The binder covered a surface of a Dabb family protein from Cytophagales where several strands meet an adjoining helix. It was a minibinder of 67 residues. All structures and changes in binding described here came from computation, and none was measured.

Target sequence: MKKNLTLWVVLILTAGFANAQSTTPTRLLRHIVLLTFKEGAPASGIKEVDDSFRNLSVKLKQVKAYETGTVLAEGQSKTITHVYTLGFTSEQDLAGYGASPEHQQHIKIGVSIIERGQAIDYWTTTDPAPSKH

Starting binder sequence: GIFEEIKKESEKYFGELEYATLSLLKRYVRKNPEEKGEKFLEKIKRNSGKSKEEVKIIIKEELWTEL

Predicted structure:
């Protein structure tokens, strides 16, 4: 049940994802990373972290989808949080991402300017998409 | 179990762990063989002679393999 909700989950036909801009209708295993940077973190350091994630998404064939963004600021928060959303087609590919030498080098980037990190994994679920796309 | 041992050992350096750090540790212990958690605990203890900041980096880098 927890590992594979396929009996209860409708496959989604998706278009417009980066590398998964292919017409293949697949469920994705999302790996969402939230990085909160320290107050006053220099923009160049934040960019370096962003570039490092983007480079992983290009270099590692396991990464089938990638997008990133800045969490919208609410109120008087002085910290910046970026969201990095990766997509995989299997748990094995997510594990391969995590074990890769590229990932091992990546996690050292920005250590001095990141206050906290979180990860959330889930298989996508949704209403059926039109079959023509 | 190994979660509580790593938590207590890490708290020597961080103080009370933030929710985000606890969440990463829980994920780490759940997603890896127990032997890996035991090696992580041993690594923290083996490096106890280093500066507090150096040990914090060791702990962070291990947990951030989950990111």
């Amino acid at each position: 049940m927890k590992k594979n909700l396929t009996l209860w989950v409708v496959l989604i036909l998706t278009a417009g994802f980066a590398n998964a801009q292919s017409t293949t209708p697949t469920r994705l295993l999302r790996h969402i990373v939230l990085l909160t940077f320290k107050e006053g973190a220099p923009a160049s350091g934040i960019k370096e972290v962003d570039d490092s994630f983007r480079n992983l998404s290009v270099k590692l064939k396991q990464v089938k989808a990638y997008e990133t963004g800045t969490v919208l600021a609410e109120g008087q928060s002085k910290t910046i949080t970026h969201v990095y959303t990766l997509g995989f087609t299997s748990e094995q590919d997510l594990a391969g991402y995590g074990a890769s030498p590229e990932h091992q080098q990546h996690i050292k980037i920005g250590v001095s300017i990141i206050e906290r990190g979180q990860a959330i994994d889930y298989w996508t679920t949704t209403d059926p998409a039109p079959s023509k796309h | 179990g190994i979660f509580e041992e790593i938590k207590k050992e890490s708290e020597k350096y961080f103080g009370e762990l933030e929710y985000a750090t606890l969440s990463l540790l829980k994920r780490y212990v759940r997603k890896n063989p127990e032997e890996k958690g035991e090696k992580f605990l041993e690594k923290i203890k083996r490096n106890s002679g280093k500066s507090k900041e150096e040990v914090k980096i060791i702990i962070k880098e291990e947990l951030w393999t989950e990111l």

Each round made several swaps in the template, the best binder up to that point, and was compared with it.

## Round 1

The swaps were glutamate 18 to tyrosine, tryptophan 64 to phenylalanine and glutamate 66 to glutamine. Glu18, in a loop, had paired with target Arg116 near the like-charged Glu115. In helix 4, Trp64 had rested on target Val111 and Ile114, while Glu66 grazed His31 and Ala119.

The modelled interface improved, and this variant became the template. Phe64 kept the same hydrophobic partners, Gln66 stayed peripheral and Tyr18 made no steady contact. Binder Lys31 lost its salt bridge to Asp121, but Glu53 gained one with target Lys38, and Ile57 and Lys60 engaged Val111. Helix 4 may have seated better, though no single swap could be credited.

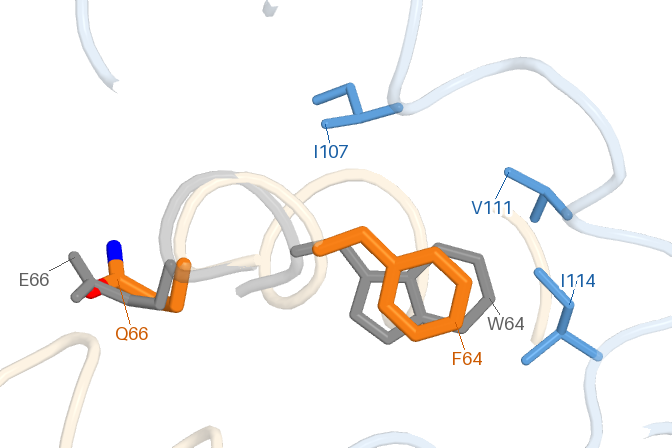
Tryptophan 64 to phenylalanine and glutamate 66 to glutamine near Ile107, Val111 and Ile114, with old side chains gray, new ones orange and target residues blue. Only one of the repeated predictions is pictured each time, with dashes for its possible hydrogen bonds; the text counts only contacts that most of the models share.

## Round 2

This round changed leucine 24 to phenylalanine, glutamate 61 to glutamine and leucine 67 to isoleucine. Leu24, in helix 2, had lain against target Gly117 and Gln118, and Glu61 against Val111. The terminal Leu67 had contacted target Val33 and Gly117 through Ala119, its backbone hydrogen-bonding to His31 and Tyr97.

Binding was predicted to weaken sharply. Phe24 added Ala119 and Gln61 kept Val111. Ile67 retained the hydrogen bonds and Val33 but traded the other strand contacts for Leu35 and Phe53, suggesting that side-chain shape mattered here.

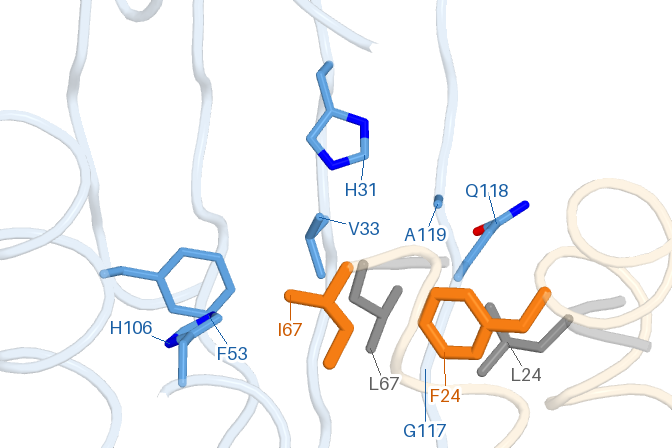
Leucine 67 to isoleucine and leucine 24 to phenylalanine, with target Val33, Phe53 and Gly117 through Ala119.

## Round 3

Next came alanine 20 to phenylalanine, leucine 24 to proline and glutamine 66 to phenylalanine. Ala20 had touched target Arg116, Leu24 had met Gly117 and Gln118, and Gln66 had skimmed His31 and Ala119.

The variant scored far below the template. All the new side chains made only glancing contact, and binder Arg27 no longer lay on Ala119. Proline, which cannot donate a backbone hydrogen bond, may have distorted helix 2.

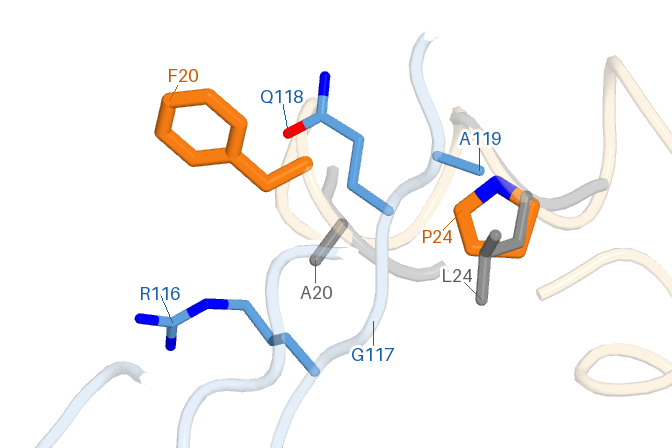
Leucine 24 to proline and alanine 20 to phenylalanine beside target Arg116 through Ala119.

## Round 4

The swaps were glutamate 61 to glycine, at a contact with target Val111, and leucine 67 to tyrosine, at the contact with Val33 and the Gly117 strand.

The modelled interface deteriorated severely, and the binder could not be placed reliably. Glycine could have loosened helix 4, or tyrosine could have crowded the terminal site.

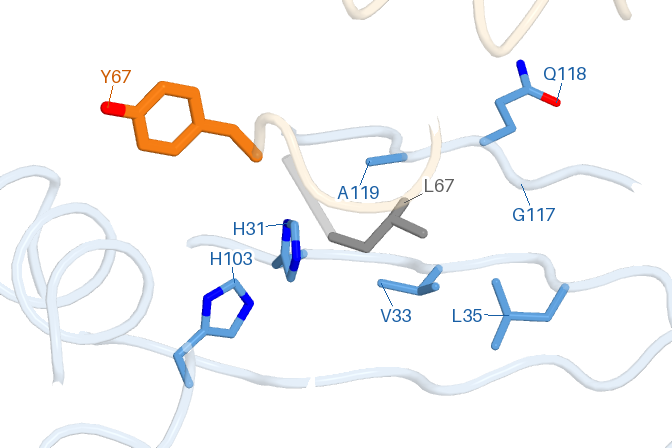
Leucine 67 to tyrosine, overlaid on the earlier pose, near target His31, Val33 and Leu35.

## Round 5

Threonine 65 to valine altered a residue resting on target Ile107, and leucine 67 to glutamine altered the one against Val33.

Predicted binding fell steeply, with no dependable arrangement of the complex. A polar amide probably suited the hydrophobic site poorly, although valine's low helix propensity may also have contributed.

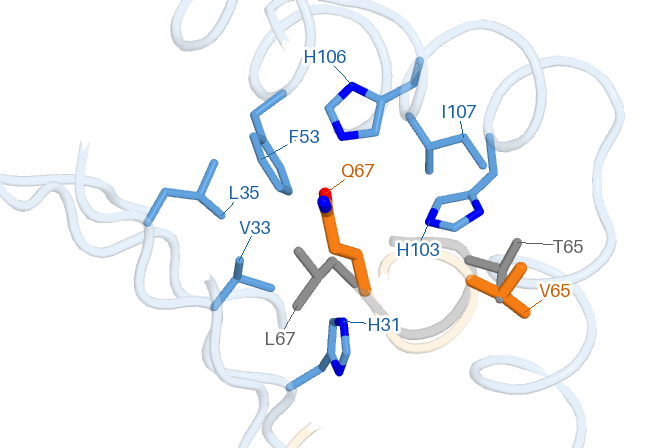
Leucine 67 to glutamine and threonine 65 to valine, overlaid on the earlier pose, with target Val33, Leu35 and Ile107.

## Round 6

This round combined leucine 17 to asparagine, lysine 60 to aspartate and threonine 65 to leucine. Leu17 had no steady partner, and Thr65 had touched target Ile107. Lys60, though near the like-charged target Lys38, had leaned on Val111 and hydrogen-bonded to the backbones of Val111 and Ile114.

The design scored well below the template, and its position was uncertain. Aspartate cannot donate hydrogen bonds to backbone carbonyls as lysine can, which was one plausible cause.

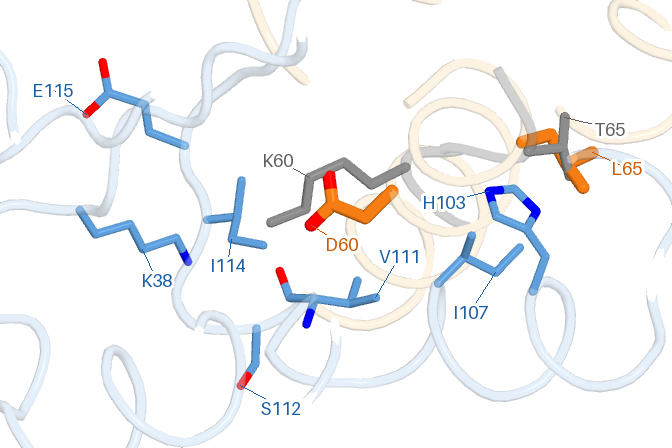
Lysine 60 to aspartate and threonine 65 to leucine, overlaid on the earlier pose, with target Lys38, Ile107, Val111 and Ile114.

## Round 7

The swaps were arginine 27 to phenylalanine and phenylalanine 64 to tyrosine. Arg27 had lain on target Ala119 and formed a salt bridge with Asp121, while Phe64 had covered Val111 and Ile114.

Together they were predicted to weaken binding greatly, and no trustworthy complex emerged. Losing the charge pair or bringing a hydroxyl to a nonpolar patch could each have been responsible.

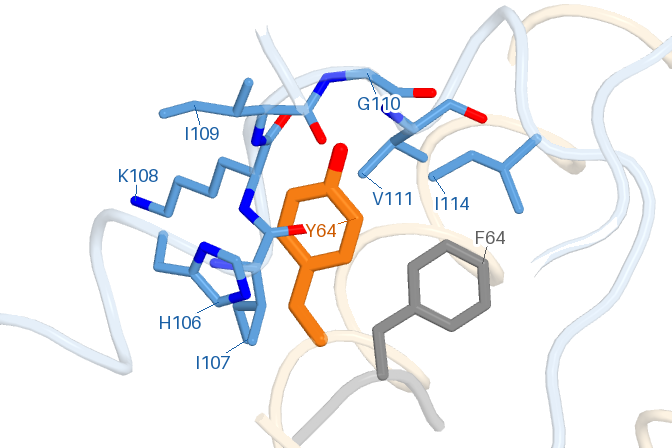
Phenylalanine 64 to tyrosine, overlaid on the earlier pose, near target Ile107, Val111 and Ile114.

## Round 8

Glutamate 53 to tyrosine replaced the partner of target Lys38, and glutamine 66 to arginine replaced a residue brushing His31 and Ala119.

The modelled interface deteriorated markedly. Tyr53 only grazed target Ser112, and Arg66 stayed marginal. Binder Ile57 gained Ser112, but Leu24 and Leu67 lost contacts along the Gly117 strand. The salt bridge may have helped hold the binder in register.

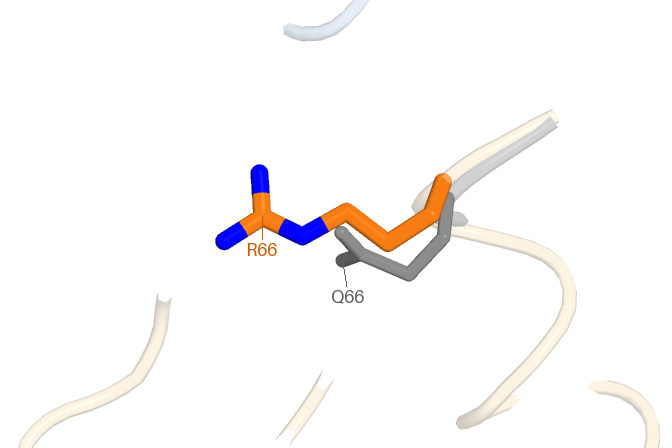
Glutamine 66 to arginine, with no target residue close enough to draw.

## Round 9

Here the swaps were arginine 27 to valine, at the salt bridge to target Asp121, and leucine 67 to serine, against Val33.

The variant scored far lower and lacked a credible placement. Both side chains were shorter, presumably giving up a charge pair and hydrophobic burial at once.

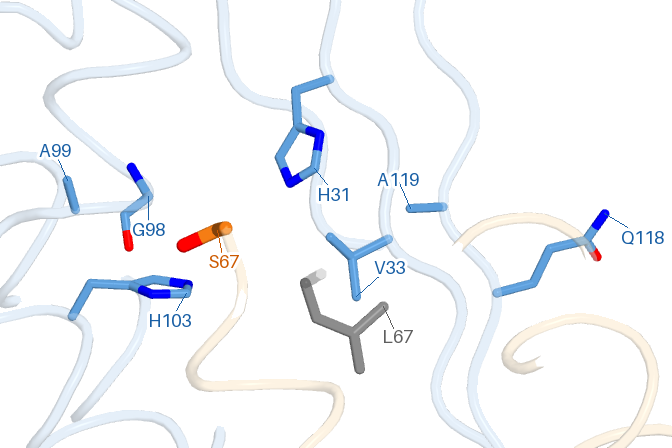
Leucine 67 to serine, overlaid on the earlier pose, near target His31, Val33 and Ala119.

## Round 10

This round brought arginine 27 to lysine, glutamate 53 to glutamine and leucine 67 to tyrosine. The old residues had engaged target Asp121, Lys38 and Val33, respectively.

Binding was predicted to be much weaker. The binder shifted, Lys27 scarcely reached Asp121, and Gln53 had no steady partner. Tyr67 kept its backbone bonds and reached target Leu35, but left Gln118 and Ala119. Similar chemistry seemingly could not preserve the salt bridges in this combination.

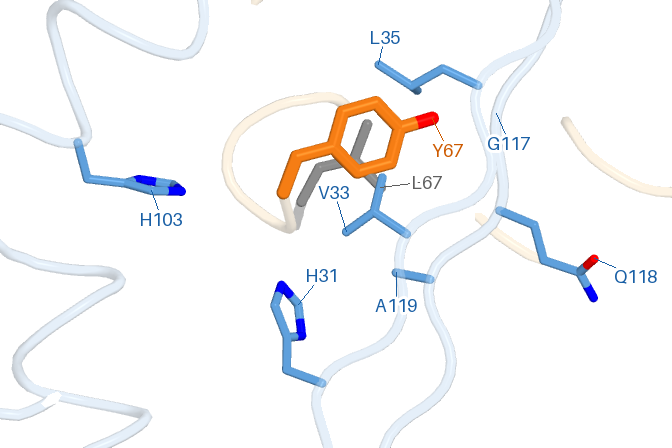
Leucine 67 to tyrosine among target His31, Val33, Leu35 and Gly117.

## Round 11

The swaps were leucine 17 to phenylalanine, phenylalanine 64 to tyrosine and threonine 65 to arginine. Leu17 had lacked steady contact, whereas Phe64 had met target Val111 and Ile114, and Thr65 had met Ile107.

The modelled interface deteriorated greatly, leaving the binding geometry unresolved. Added polar groups facing these hydrophobic residues were a possible reason.

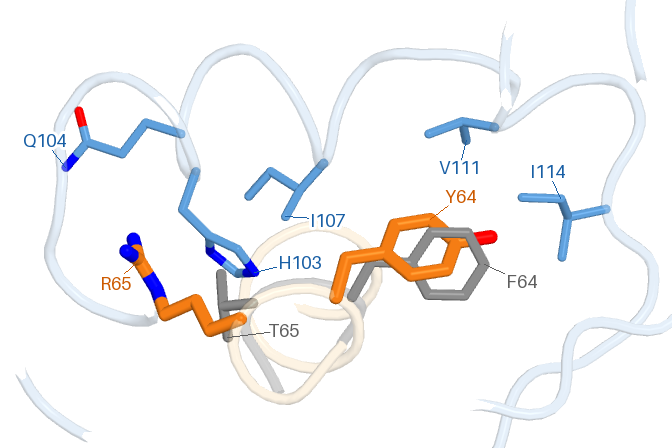
Phenylalanine 64 to tyrosine and threonine 65 to arginine near target Ile107, Val111 and Ile114.

## Round 12

Glutamate 34 to lysine, in helix 3, accompanied glycine 49 to tyrosine, in a loop. Neither old residue had touched the target steadily.

The pair was predicted to strengthen binding greatly, and both swaps entered the template. Neither new residue made steady contact, and only a contact between binder Ala20 and target Gln118 was gained. The contacts did not explain so large a change, which might have reflected the binder's fold or overall charge.

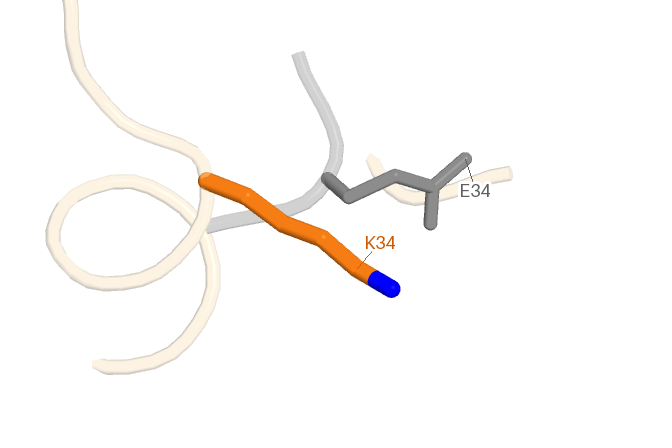
Glutamate 34 to lysine, with no target residue close enough to draw.

## Round 13

The swaps were serine 23 to tyrosine and lysine 60 to glutamate. Ser23 had brushed target Gln118, and Lys60 had bonded to the backbones of Val111 and Ile114.

The variant scored far below the new template. Tyr23 lay on Gln118 and bonded to the Ala119 backbone, but Glu60 merely grazed Val111, and binder Thr65 left Ile107. As in round 6, lysine's hydrogen bonds probably mattered more than relieving its repulsion with target Lys38.

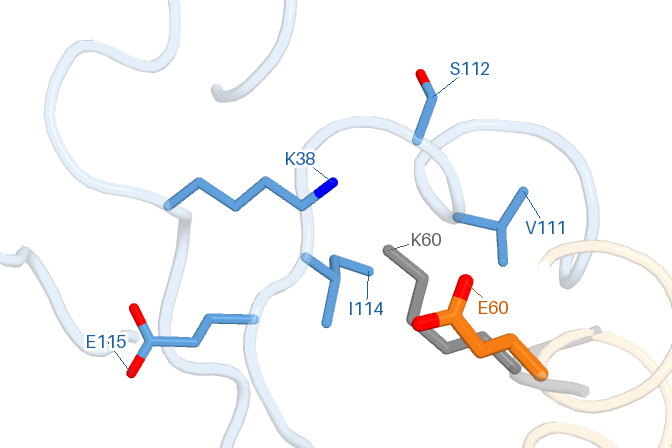
Lysine 60 to glutamate near target Lys38, Val111 and Ile114.

## Round 14

Leucine 24 to proline was paired with glutamate 53 to arginine. Leu24 by then only skimmed target Gly117 and Ala119, while Glu53 still paired with Lys38.

Predicted binding weakened substantially. Pro24 hardly met Gly117, Arg53 found no steady partner, and binder Ala20 lost Gln118. Helix distortion and charge reversal opposite Lys38 were both plausible causes.

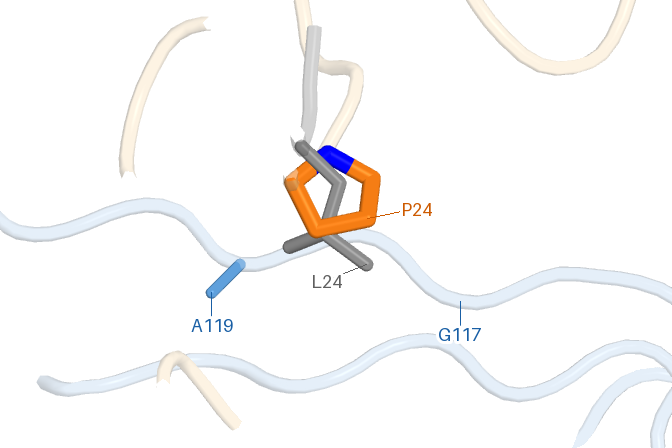
Leucine 24 to proline beside target Gly117 and Ala119.

## Round 15

The swaps were phenylalanine 64 to valine, on target Val111 and Ile114, and leucine 67 to tyrosine, on Val33 and the Gly117 strand.

The modelled interface deteriorated sharply. Val64 exchanged Ile114 for Ile107, and Tyr67 reached Leu35 and bonded to the Gly117 backbone but left Gln118 and Ala119. Binder Glu53, Ile57 and Lys60 all lost interactions, suggesting that helix 4 had been unseated.

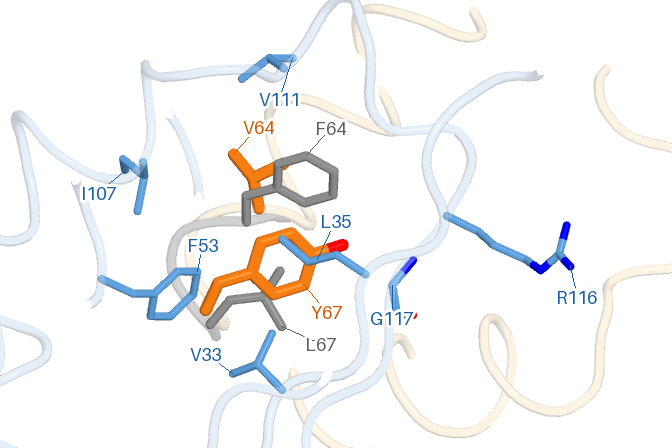
Leucine 67 to tyrosine and phenylalanine 64 to valine, with target Val33, Leu35, Ile107, Val111 and Gly117.

## Round 16

This round changed tyrosine 18 to asparagine and glutamine 66 to methionine. Tyr18 had by then settled on target Glu115 and Arg116, and Gln66 still grazed His31 and Ala119.

The variant scored about level with the template, which was kept. Asn18 only brushed Arg116, Met66 remained peripheral, and binder Ala20 and Arg27 lost contact with Gln118 and Ala119, respectively. These edge contacts apparently counted for little.

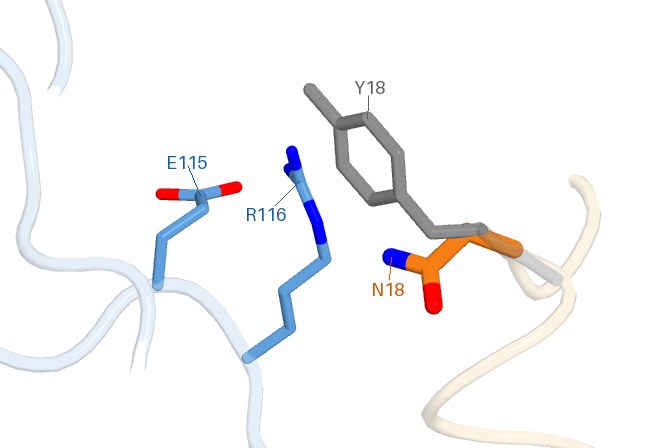
Tyrosine 18 to asparagine beside target Glu115 and Arg116.

## The final design and the target's preferences

The best design came from round 12 and carried Tyr18, Lys34, Tyr49, Phe64 and Gln66. It scored far above the start, with a confidently modelled interface in which binder Lys31 again paired with target Asp121.

Final binder sequence: GIFEEIKKESEKYFGELYYATLSLLKRYVRKNPKEKGEKFLEKIKRNSYKSKEEVKIIIKEELFTQL

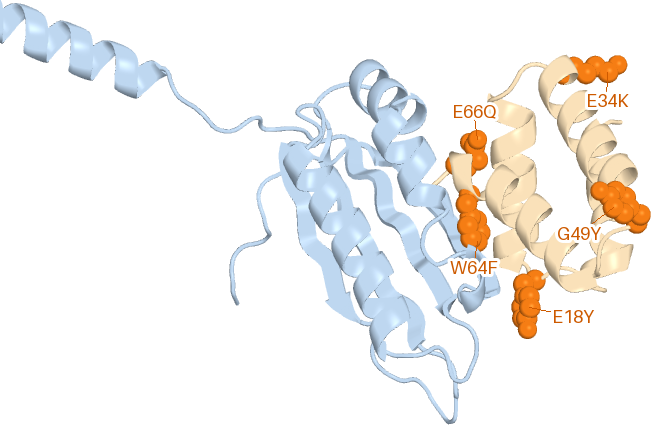
The whole final complex, with the target pale blue, the binder pale orange and side chains that differ from the start as orange spheres.

Because swaps always came in groups, preferences at single positions remained inferences. The predictions favored a terminal leucine at binder position 67, lying on target Val33 and Gly117 through Ala119 with its backbone bonded to His31 and Tyr97. They also favored Phe64 on the hydrophobic Val111 and Ile114, a small Thr65 on Ile107, and Lys60 donating hydrogen bonds to the target backbone. Glu53 opposite target Lys38 and Arg27 opposite Asp121 supplied complementary charges. Binder positions 18 and 66 appeared more tolerant, and Lys34 with Tyr49 was favored despite making no steady contact.

The predictions disfavored variants carrying isoleucine, tyrosine or a small or polar residue at 67, tyrosine or valine at 64, an acid at 60, proline in helix 2, or replacements for either Arg27 or Glu53.